# Mutating a minibinder against an RES domain protein

The target is an RES domain-containing protein from Actinomycetes.

Target sequence: MEFWRVLNWHPDASTPAENGHPLYIWPRQGTGRVDDPDREYTVLYVGDSAEGAAAEAFGRYPVWNSDILAPPPGTPPGTRKALVKYEGDPPILDLDDPEALQEWSLRPSNIVSRDRASTQQWARSMYETGDYAGLSWWSFYEPRWASFGLWDITGLTPVGDPEPLTMTHDAVQDAATLIRRVIS

Starting binder sequence: SKYSSKYSKLVPDDLDDLRSMAEESVEIGDEEGTEMMGQAVDDLLEKNPENEDYKKILEILEQ

Here is the predicted structure of the unmutated complex.
């Protein structure tokens, strides 16, 4: 299975413990949709397409220009926003599956809820079964895109080098078209 | 990570920008934006662990 993410990539980050590496996860998560409320595990957020990953990274901006590509102030020199592809076959609980929702006594409205305490709590219960490496649900921007939260990435492998993003990159152009953003 | 600088502080405008970005990202639930700013703040704190402004931004991102 293939996954994509936009990250602040640093070419000199050579291990998963180094900031800017494709497998690095910020250790102090707590506000993300399926972050661990007990802070015992971390979650890698990925999509099922390059354009889906770009939409997740930039969709908050109403106008897409080169400014959206700038890493935050304080980011080490040489860091770039880049698209990364991963391969793996993690066991995933698909929350877009009605049978899965019925088994967990959840409704689609629970999955798309903006109540982080609620979403983090049922995600923790799913983690505690030991049966899954993560969850999937539909993207806010395009329901045909899958979003993933992976708490076990030991089977995930980055494929090729990260691709530094530009305003002309196909993933950026395709995402902007699909979610109707103006590129200037 | 292992990138050193002898300058230990963001200029005031960059600090204000980072704080504003952190507040907005958490408010709207932007997981990727929060992750990216957390990475930047961790690097700043690694170099300047006593900086109170960076600690306050970290608190925003962790809430």
């Amino acid at each position: 299975m293939e996954f994509w993410r936009v990250l602040n990539w640093h070419p000199d980050a050579s291990t998963p413990a180094e900031n800017g590496h494709p497998l690095y996860i910020w250790p102090r998560q707590g506000t993300g949709r399926v972050d661990d409320p007990d802070r015992e595990y971390t979650v890698l957020y990925v999509g099922d397409s390059a354009e889906g990953a770009a939409a997740e990274a930039f969709g908050r901006y109403p106008v897409w220009n080169s400014d959206i590509l700038a890493p935050p102030p304080g980011t080490p020199p040489g860091t770039r926003k880049a698209l990364v592809k991963y391969e793996g076959d993690p066991p995933i609980l698909d929350l877009d599956d009605p049978e899965a929702l019925q088994e967990w006594s959840l409704r689609p409205s629970n999955i798309v809820s903006r109540d982080r305490a609620s979403t983090q709590q049922w995600a923790r219960s799913m983690y505690e079964t030991g049966d899954y490496a993560g969850l999937s649900w539909w993207s806010f921007y395009e329901p045909r895109w899958a979003s993933f939260g992976l708490w076990d990435i030991t089977g995930l492998t980055p494929v090729g080098d990260p691709e530094p993003l530009t305003m002309t990159h196909d993933a950026v152009q395709d995402a902007a078209t699909l979610i109707r953003r103006v590129i200037s | 990570s292992k990138y050193s600088s002898k300058y230990s502080k963001l200029v005031p405008d960059d600090l204000d920008d980072l704080r504003s970005m952190a507040e907005e990202s958490v408010e709207i639930g932007d997981e990727e934006g929060t992750e990216m700013m957390g990475q930047a703040v961790d690097d700043l704190l690694e170099k300047n662990p006593e900086n109170e402004d960076y600690k306050k931004i970290l608190e925003i991102l962790e809430q």

All structures and binding outcomes here come from prediction, and none has been measured.

## Helix 2 near the target's Arg5

The binder's Glu32 and Glu35 both form salt bridges with the target's Arg5, and Glu35 also contacts target Ile25, Trp26 and Gln29. What does E32S+E35Q do?

Predicted affinity rises sharply, and this candidate becomes the baseline. Both salt bridges disappear: Ser32 grazes target Val6, Glu56 and Ala57, while Gln35 rests against Trp26. The binder's Met36 and Gln39 gain contacts with target Asn8. Shedding charge and bulk may let the helix settle better, though neither mutation is tested alone.

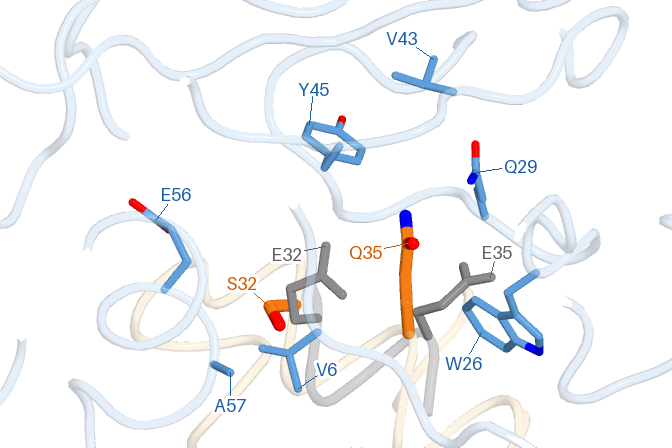
E32S+E35Q, with old side chains in gray, new ones in orange, and target residues including Val6, Trp26 and Glu56 in blue. These views use one predicted model apiece and draw its polar contacts as dashes; the text follows the consensus of the predictions, so the two can differ.

## Helix 1 beside the target's Arg60

The binder's Met21 only brushes the target's Arg60 and Tyr61. How does M21F compare?

Predicted binding is stronger, so Phe21 is carried forward. Its ring lies against both residues, and binder Ser25 gains a hydrogen bond to Arg60. A flat aromatic surface probably suits these neighbors better than a flexible methionine does.

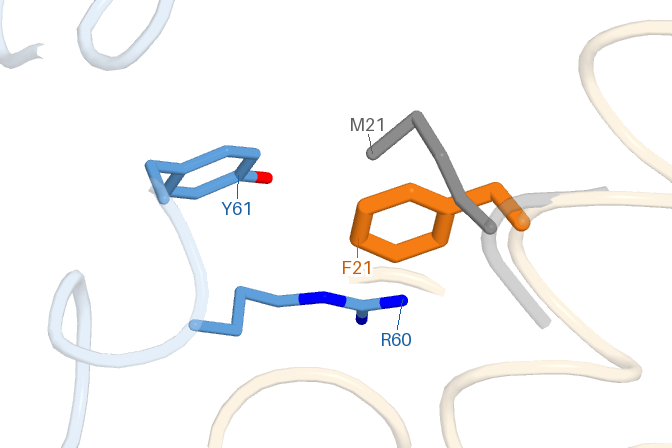
M21F beside the target's Arg60 and Tyr61.

## Around the target's Asn8 and proline-rich loop

Binder Asp43 hydrogen-bonds to target His10 and Asn19 and touches Thr75 and Pro76. Binder Leu61 leans on target Trp26, while Lys6 has no steady partner. What follows from K6H+D43P+L61Q?

Predicted affinity falls steeply, and the baseline stands. The binder shifts, with His6 still unengaged, Gln61 still against Trp26 and Pro43 touching only Pro76. Proline cannot replace aspartate's hydrogen bonds and may distort helix 2, making it the likeliest cause.

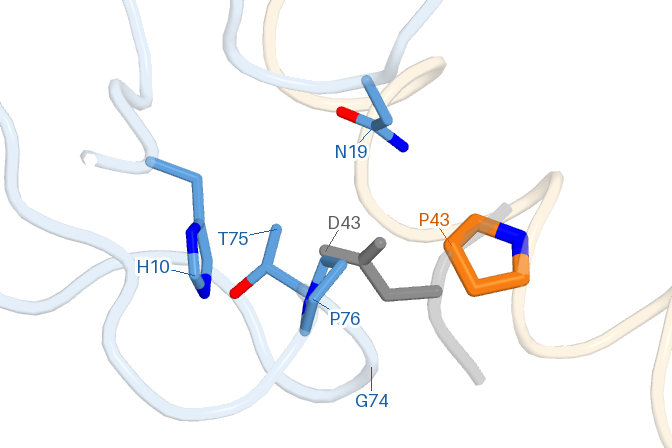
D43P with target His10, Asn19, Thr75 and Pro76.

The binder's Met36 nestles among target Val6, Leu7, Asn8, Ala57 and Lys81. How does M36E fare?

The mutation is predicted to be deleterious and is set aside. Glu36 forms a salt bridge with Lys81, hydrogen-bonds to Asn8 and touches target Pro72, but leaves Val6, Leu7 and Ala57. In this baseline, the polar gains apparently do not repay the lost hydrophobic packing.

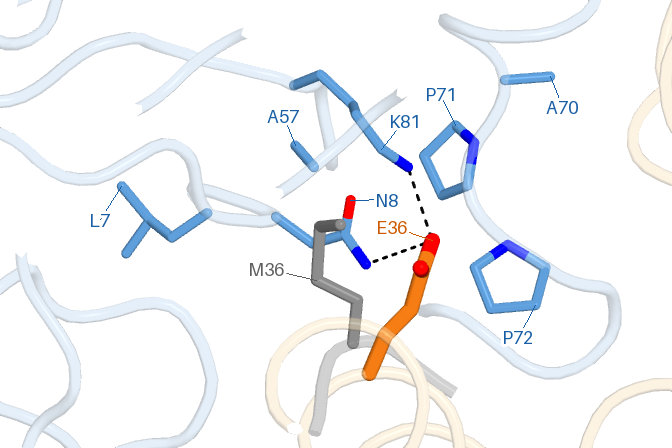
M36E near target Leu7, Asn8, Pro72 and Lys81.

With Met36 back in that pocket, binder Ser25 hydrogen-bonds to target Arg60, and binder Tyr3 makes no lasting contact. What about Y3S+S25A+M36I?

This candidate is less likely to bind, by the model, and is not kept. Neither Ser3 nor Ala25 engages the target. Ile36 retains Val6, Ala57 and a backbone hydrogen bond to Asn8, but misses Leu7 and Lys81. Its shorter reach, the lost bond to Arg60, or both could be responsible.

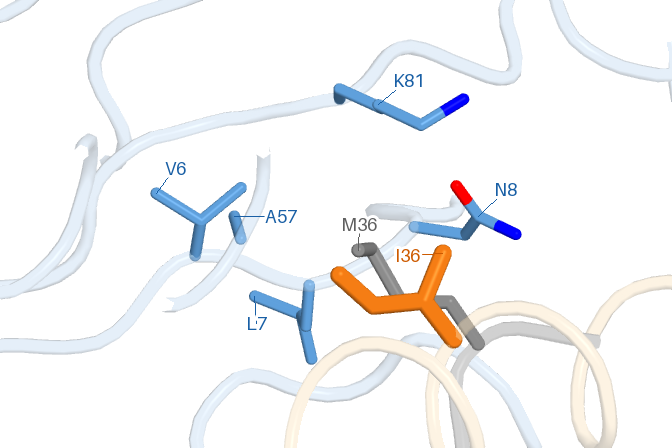
M36I among target Val6, Leu7, Asn8, Ala57 and Lys81.

Binder Tyr7 has no stable target contact, whereas Met36 reaches from the target's Val6 to its Lys81. What is the effect of Y7A+M36S?

Predicted binding is much weaker, leaving the baseline in place. Ala7 is also unengaged, and Ser36 makes only a hydrogen bond to target Asn8. Serine is probably too small for the pocket, although a cost from losing Tyr7 cannot be excluded.

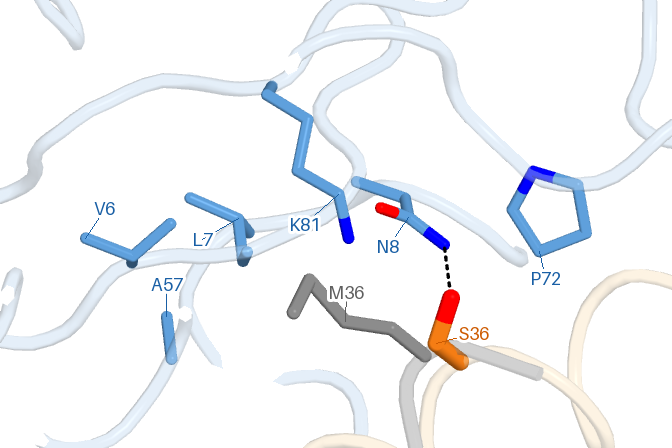
M36S with target Val6, Asn8, Ala57 and Lys81.

Binder Asp30 and Glu31 form salt bridges with target Arg60 and Arg116, respectively, and Glu31 also meets Gly32, Arg33 and Tyr45. Binder Gln39 hydrogen-bonds to target Asn8 and Asn19 and touches Tyr24. How does D30E+E31D+Q39M perform?

Its predicted affinity is far lower, and it is dropped. Glu30 keeps Arg60 and adds target Tyr141, while Asp31 pairs with Arg33 in place of Arg116. Met39 lies against target Asn19, Tyr24 and Trp26 without glutamine's side-chain hydrogen bonds. Binder Gly29 also loses its backbone bond to Arg116. These polar contacts may depend on exact length and chemistry.

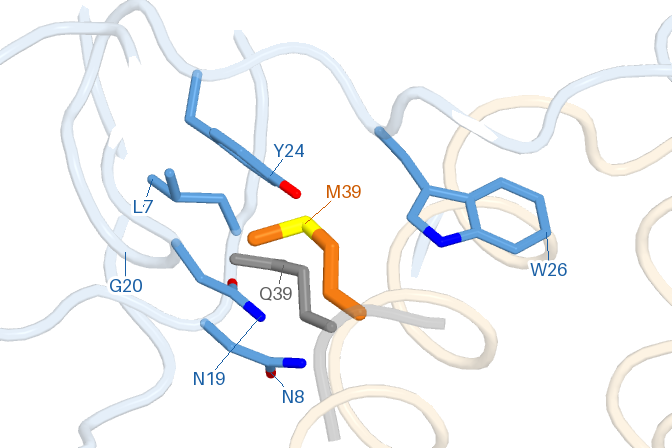
Q39M near target Asn8, Asn19, Tyr24 and Trp26.

Binder Asp17 lacks a steady partner, Met36 occupies its pocket by target Asn8, and Asp43 contacts target His10, Asn19, Thr75 and Pro76. What happens with D17I+M36E+D43N?

Predicted affinity is higher, and all three mutations enter the baseline. In a shifted pose, Ile17 meets target Pro73, as do binder Asp14 and Leu18. Asn43 hydrogen-bonds to the backbone of target Gly74 and touches Pro76, while Glu36 again contacts Asn8, Pro72 and Lys81. Since M36E alone is unfavorable, the gain plausibly comes from the other mutations fitting the proline-rich loop, or from a pose that better accommodates glutamate.

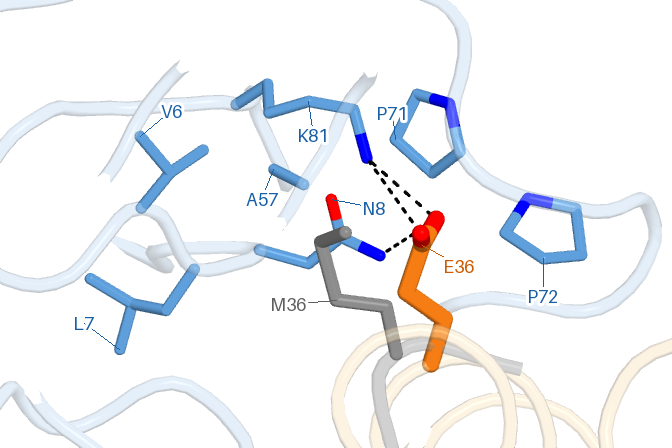
M36E with target Val6, Asn8, Pro72 and Lys81.

## The helices facing the target's Arg60 and Trp26

The binder's Ile28 rests on target Arg60, and its Ser32 skims target Val6, Glu56 and Ala57. What does I28D+S32M do?

By the model, this candidate is much less likely to bind, and the baseline holds. Asp28 leaves Arg60 and only grazes target Arg116, while Met32 presses against Val6, Leu7 and Ala57. Lost packing at binder position 28 or excess bulk at 32 could explain the result.

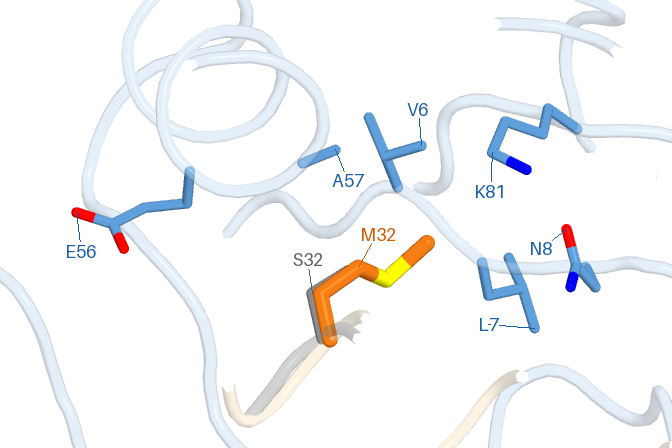
S32M near target Val6, Leu7, Glu56 and Ala57.

Binder Gly38 makes glancing contact with target Trp26. What comes of G38Q?

It is predicted to be strongly deleterious, so glycine stays. The model cannot place this binder reliably, leaving no new contacts to interpret. Helix 2 may pass too close to Trp26 to admit a glutamine side chain.

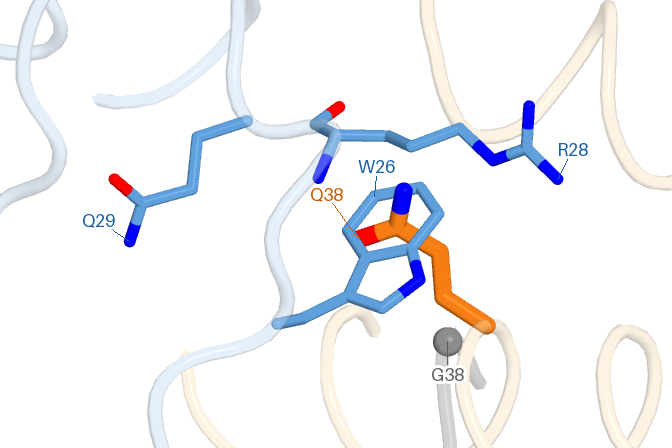
G38Q laid onto the baseline's pose, with target Trp26, Arg28 and Gln29.

Binder Asp14 touches target Pro73, Thr34 brushes target Trp26 and Thr31, and Gln35 lies against Trp26 and hydrogen-bonds to its backbone. How does D14I+T34I+Q35L compare?

Predicted affinity is about the same, and the baseline is retained. Ile14 still touches Pro73, Ile34 sits more firmly against Trp26 and Thr31, and Leu35 turns to target Tyr24. The added packing may offset the lost hydrogen bond and binder Ile17's departure from Pro73.

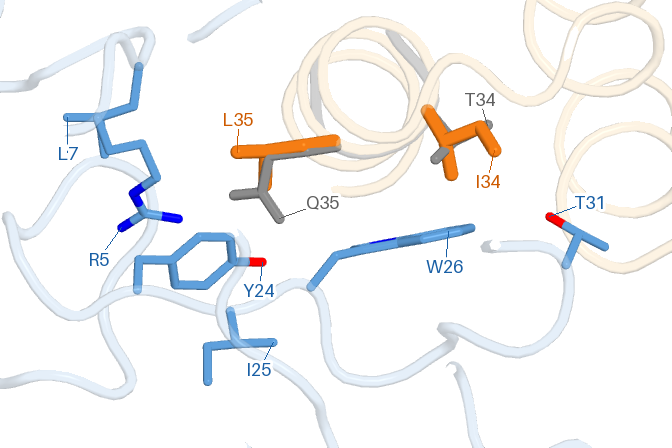
T34I+Q35L with target Tyr24, Trp26 and Thr31.

The backbone of binder Glu27 hydrogen-bonds to target Arg114. What is the effect of E27Q?

The mutation is predicted to be neutral and is not adopted. Gln27 has no persistent target contact, suggesting that neither the charge nor that backbone bond contributes much.

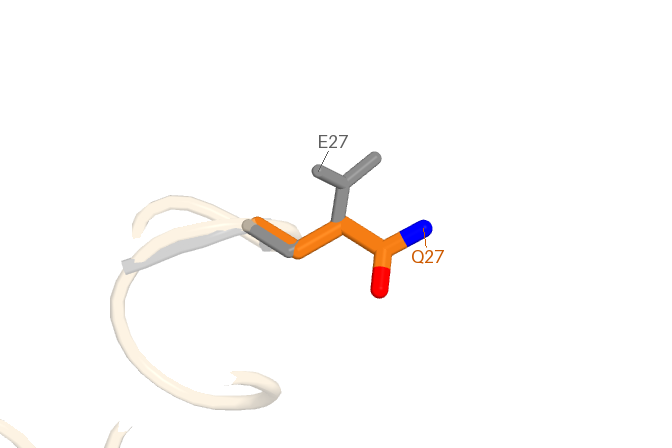
E27Q on the binder, with no target residue near enough to draw.

Binder Ile28 lies against target Arg60, while binder Asn43 contacts the target's Gly74 backbone and Pro76. How does I28E+N43D fare?

Predicted binding weakens greatly, and neither mutation is kept. Glu28 trades Arg60 for a salt bridge with target Arg114. Asp43 keeps Pro76 but loses the Gly74 bond, perhaps because it lacks asparagine's donor group. Both candidates with an acid at position 28 fare badly, which suggests a hydrophobic preference, though neither isolates it.

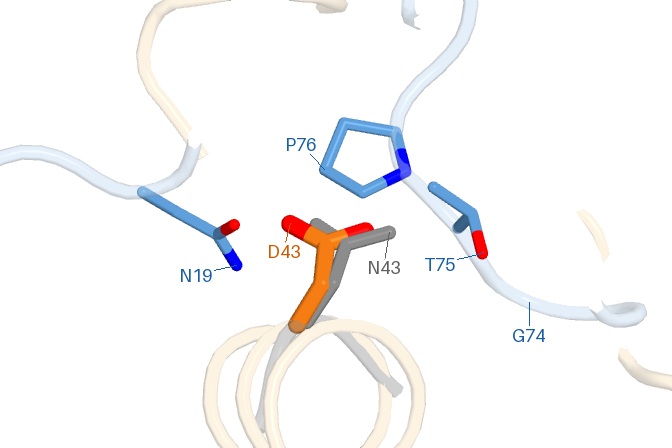
N43D near target Asn19, Gly74, Thr75 and Pro76.

The binder's Phe21 now rests only on target Arg60. What does F21Y change?

Predicted binding is essentially unchanged, so Phe21 remains. Tyr21 keeps Arg60 and both touches and hydrogen-bonds to target Tyr61. The ring probably does the useful work, with the new bond merely repaying the cost of taking the hydroxyl out of water.

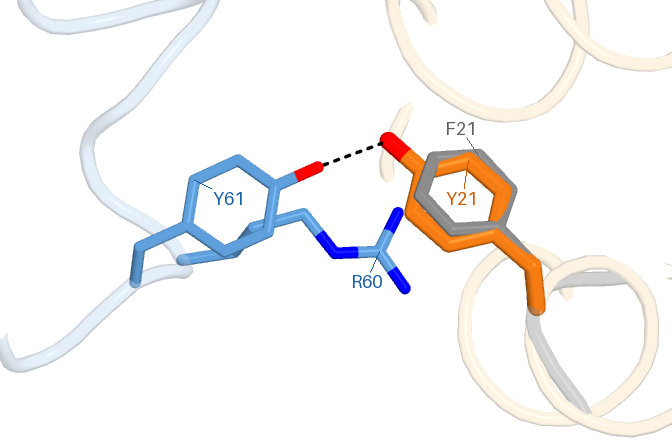
F21Y beside target Arg60 and Tyr61.

Binder Ile28 contacts target Arg60, while binder Gly38 skims target Trp26 and Asp42 hydrogen-bonds to it. What results from I28F+G38Q+D42E?

Predicted affinity drops sharply, and the candidate is discarded. No dependable pose emerges, so contacts cannot explain the loss. G38Q alone has the same effect, which leaves I28F and D42E unjudged.

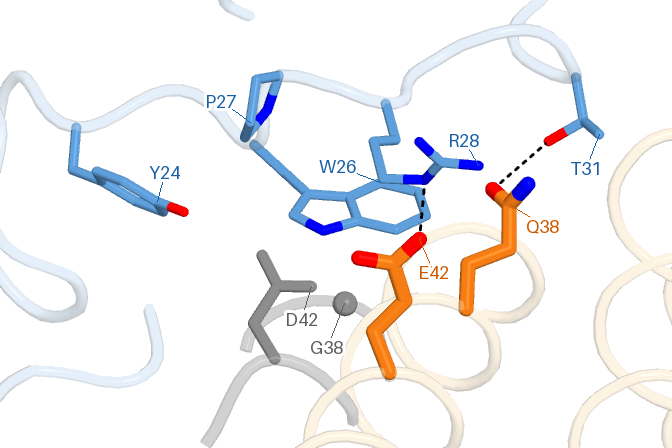
G38Q+D42E with target Tyr24, Trp26 and Arg28.

## The whole interface

The best design carries D17I+M21F+E32S+E35Q+M36E+D43N. Its interface is modelled with confidence, and its predicted binding is far stronger than that of the starting binder.

Final binder sequence: SKYSSKYSKLVPDDLDILRSFAEESVEIGDESGTQEMGQAVDNLLEKNPENEDYKKILEILEQ

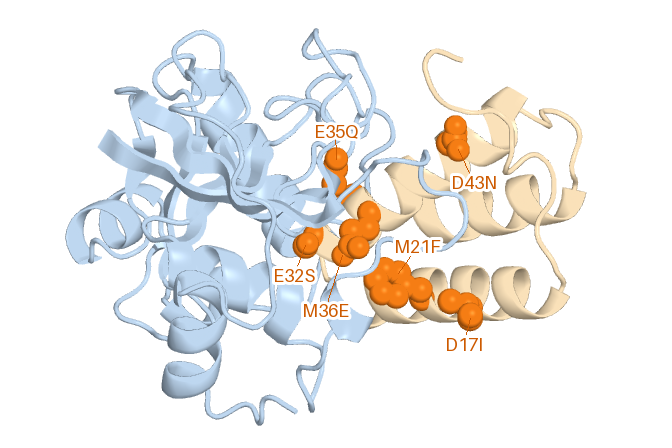
The final complex, with the target in pale blue, the binder in pale orange and side chains that differ from the start as orange spheres.

The predictions favor surrounding the target's Arg60 with an aromatic ring at binder position 21, hydrophobic Ile28, and polar partners at 24, 25 and 30. At the target's proline-rich loop, they favor hydrophobic residues at binder positions 17 and 18 and an amide at 43, although Ile17 and Asn43 arrive together. On helix 2, small Ser32 with neutral Gln35 is preferred to a pair of glutamates. Position 36 appears to need a long side chain, with glutamate favored only alongside D17I+D43N.

The best model also keeps the hydrogen bonds of binder Glu31 and Gln39, and surrounds target Trp26 with binder Gln35, Asp42, Leu58 and Leu61. The clearest thing to avoid is replacing the nearby Gly38 with glutamine. Combined mutations argue more tentatively against acids at 28, bulk at 32, serine at 36 and proline at 43. An added salt bridge or hydrogen bond does not by itself ensure higher predicted affinity, especially when it costs existing packing.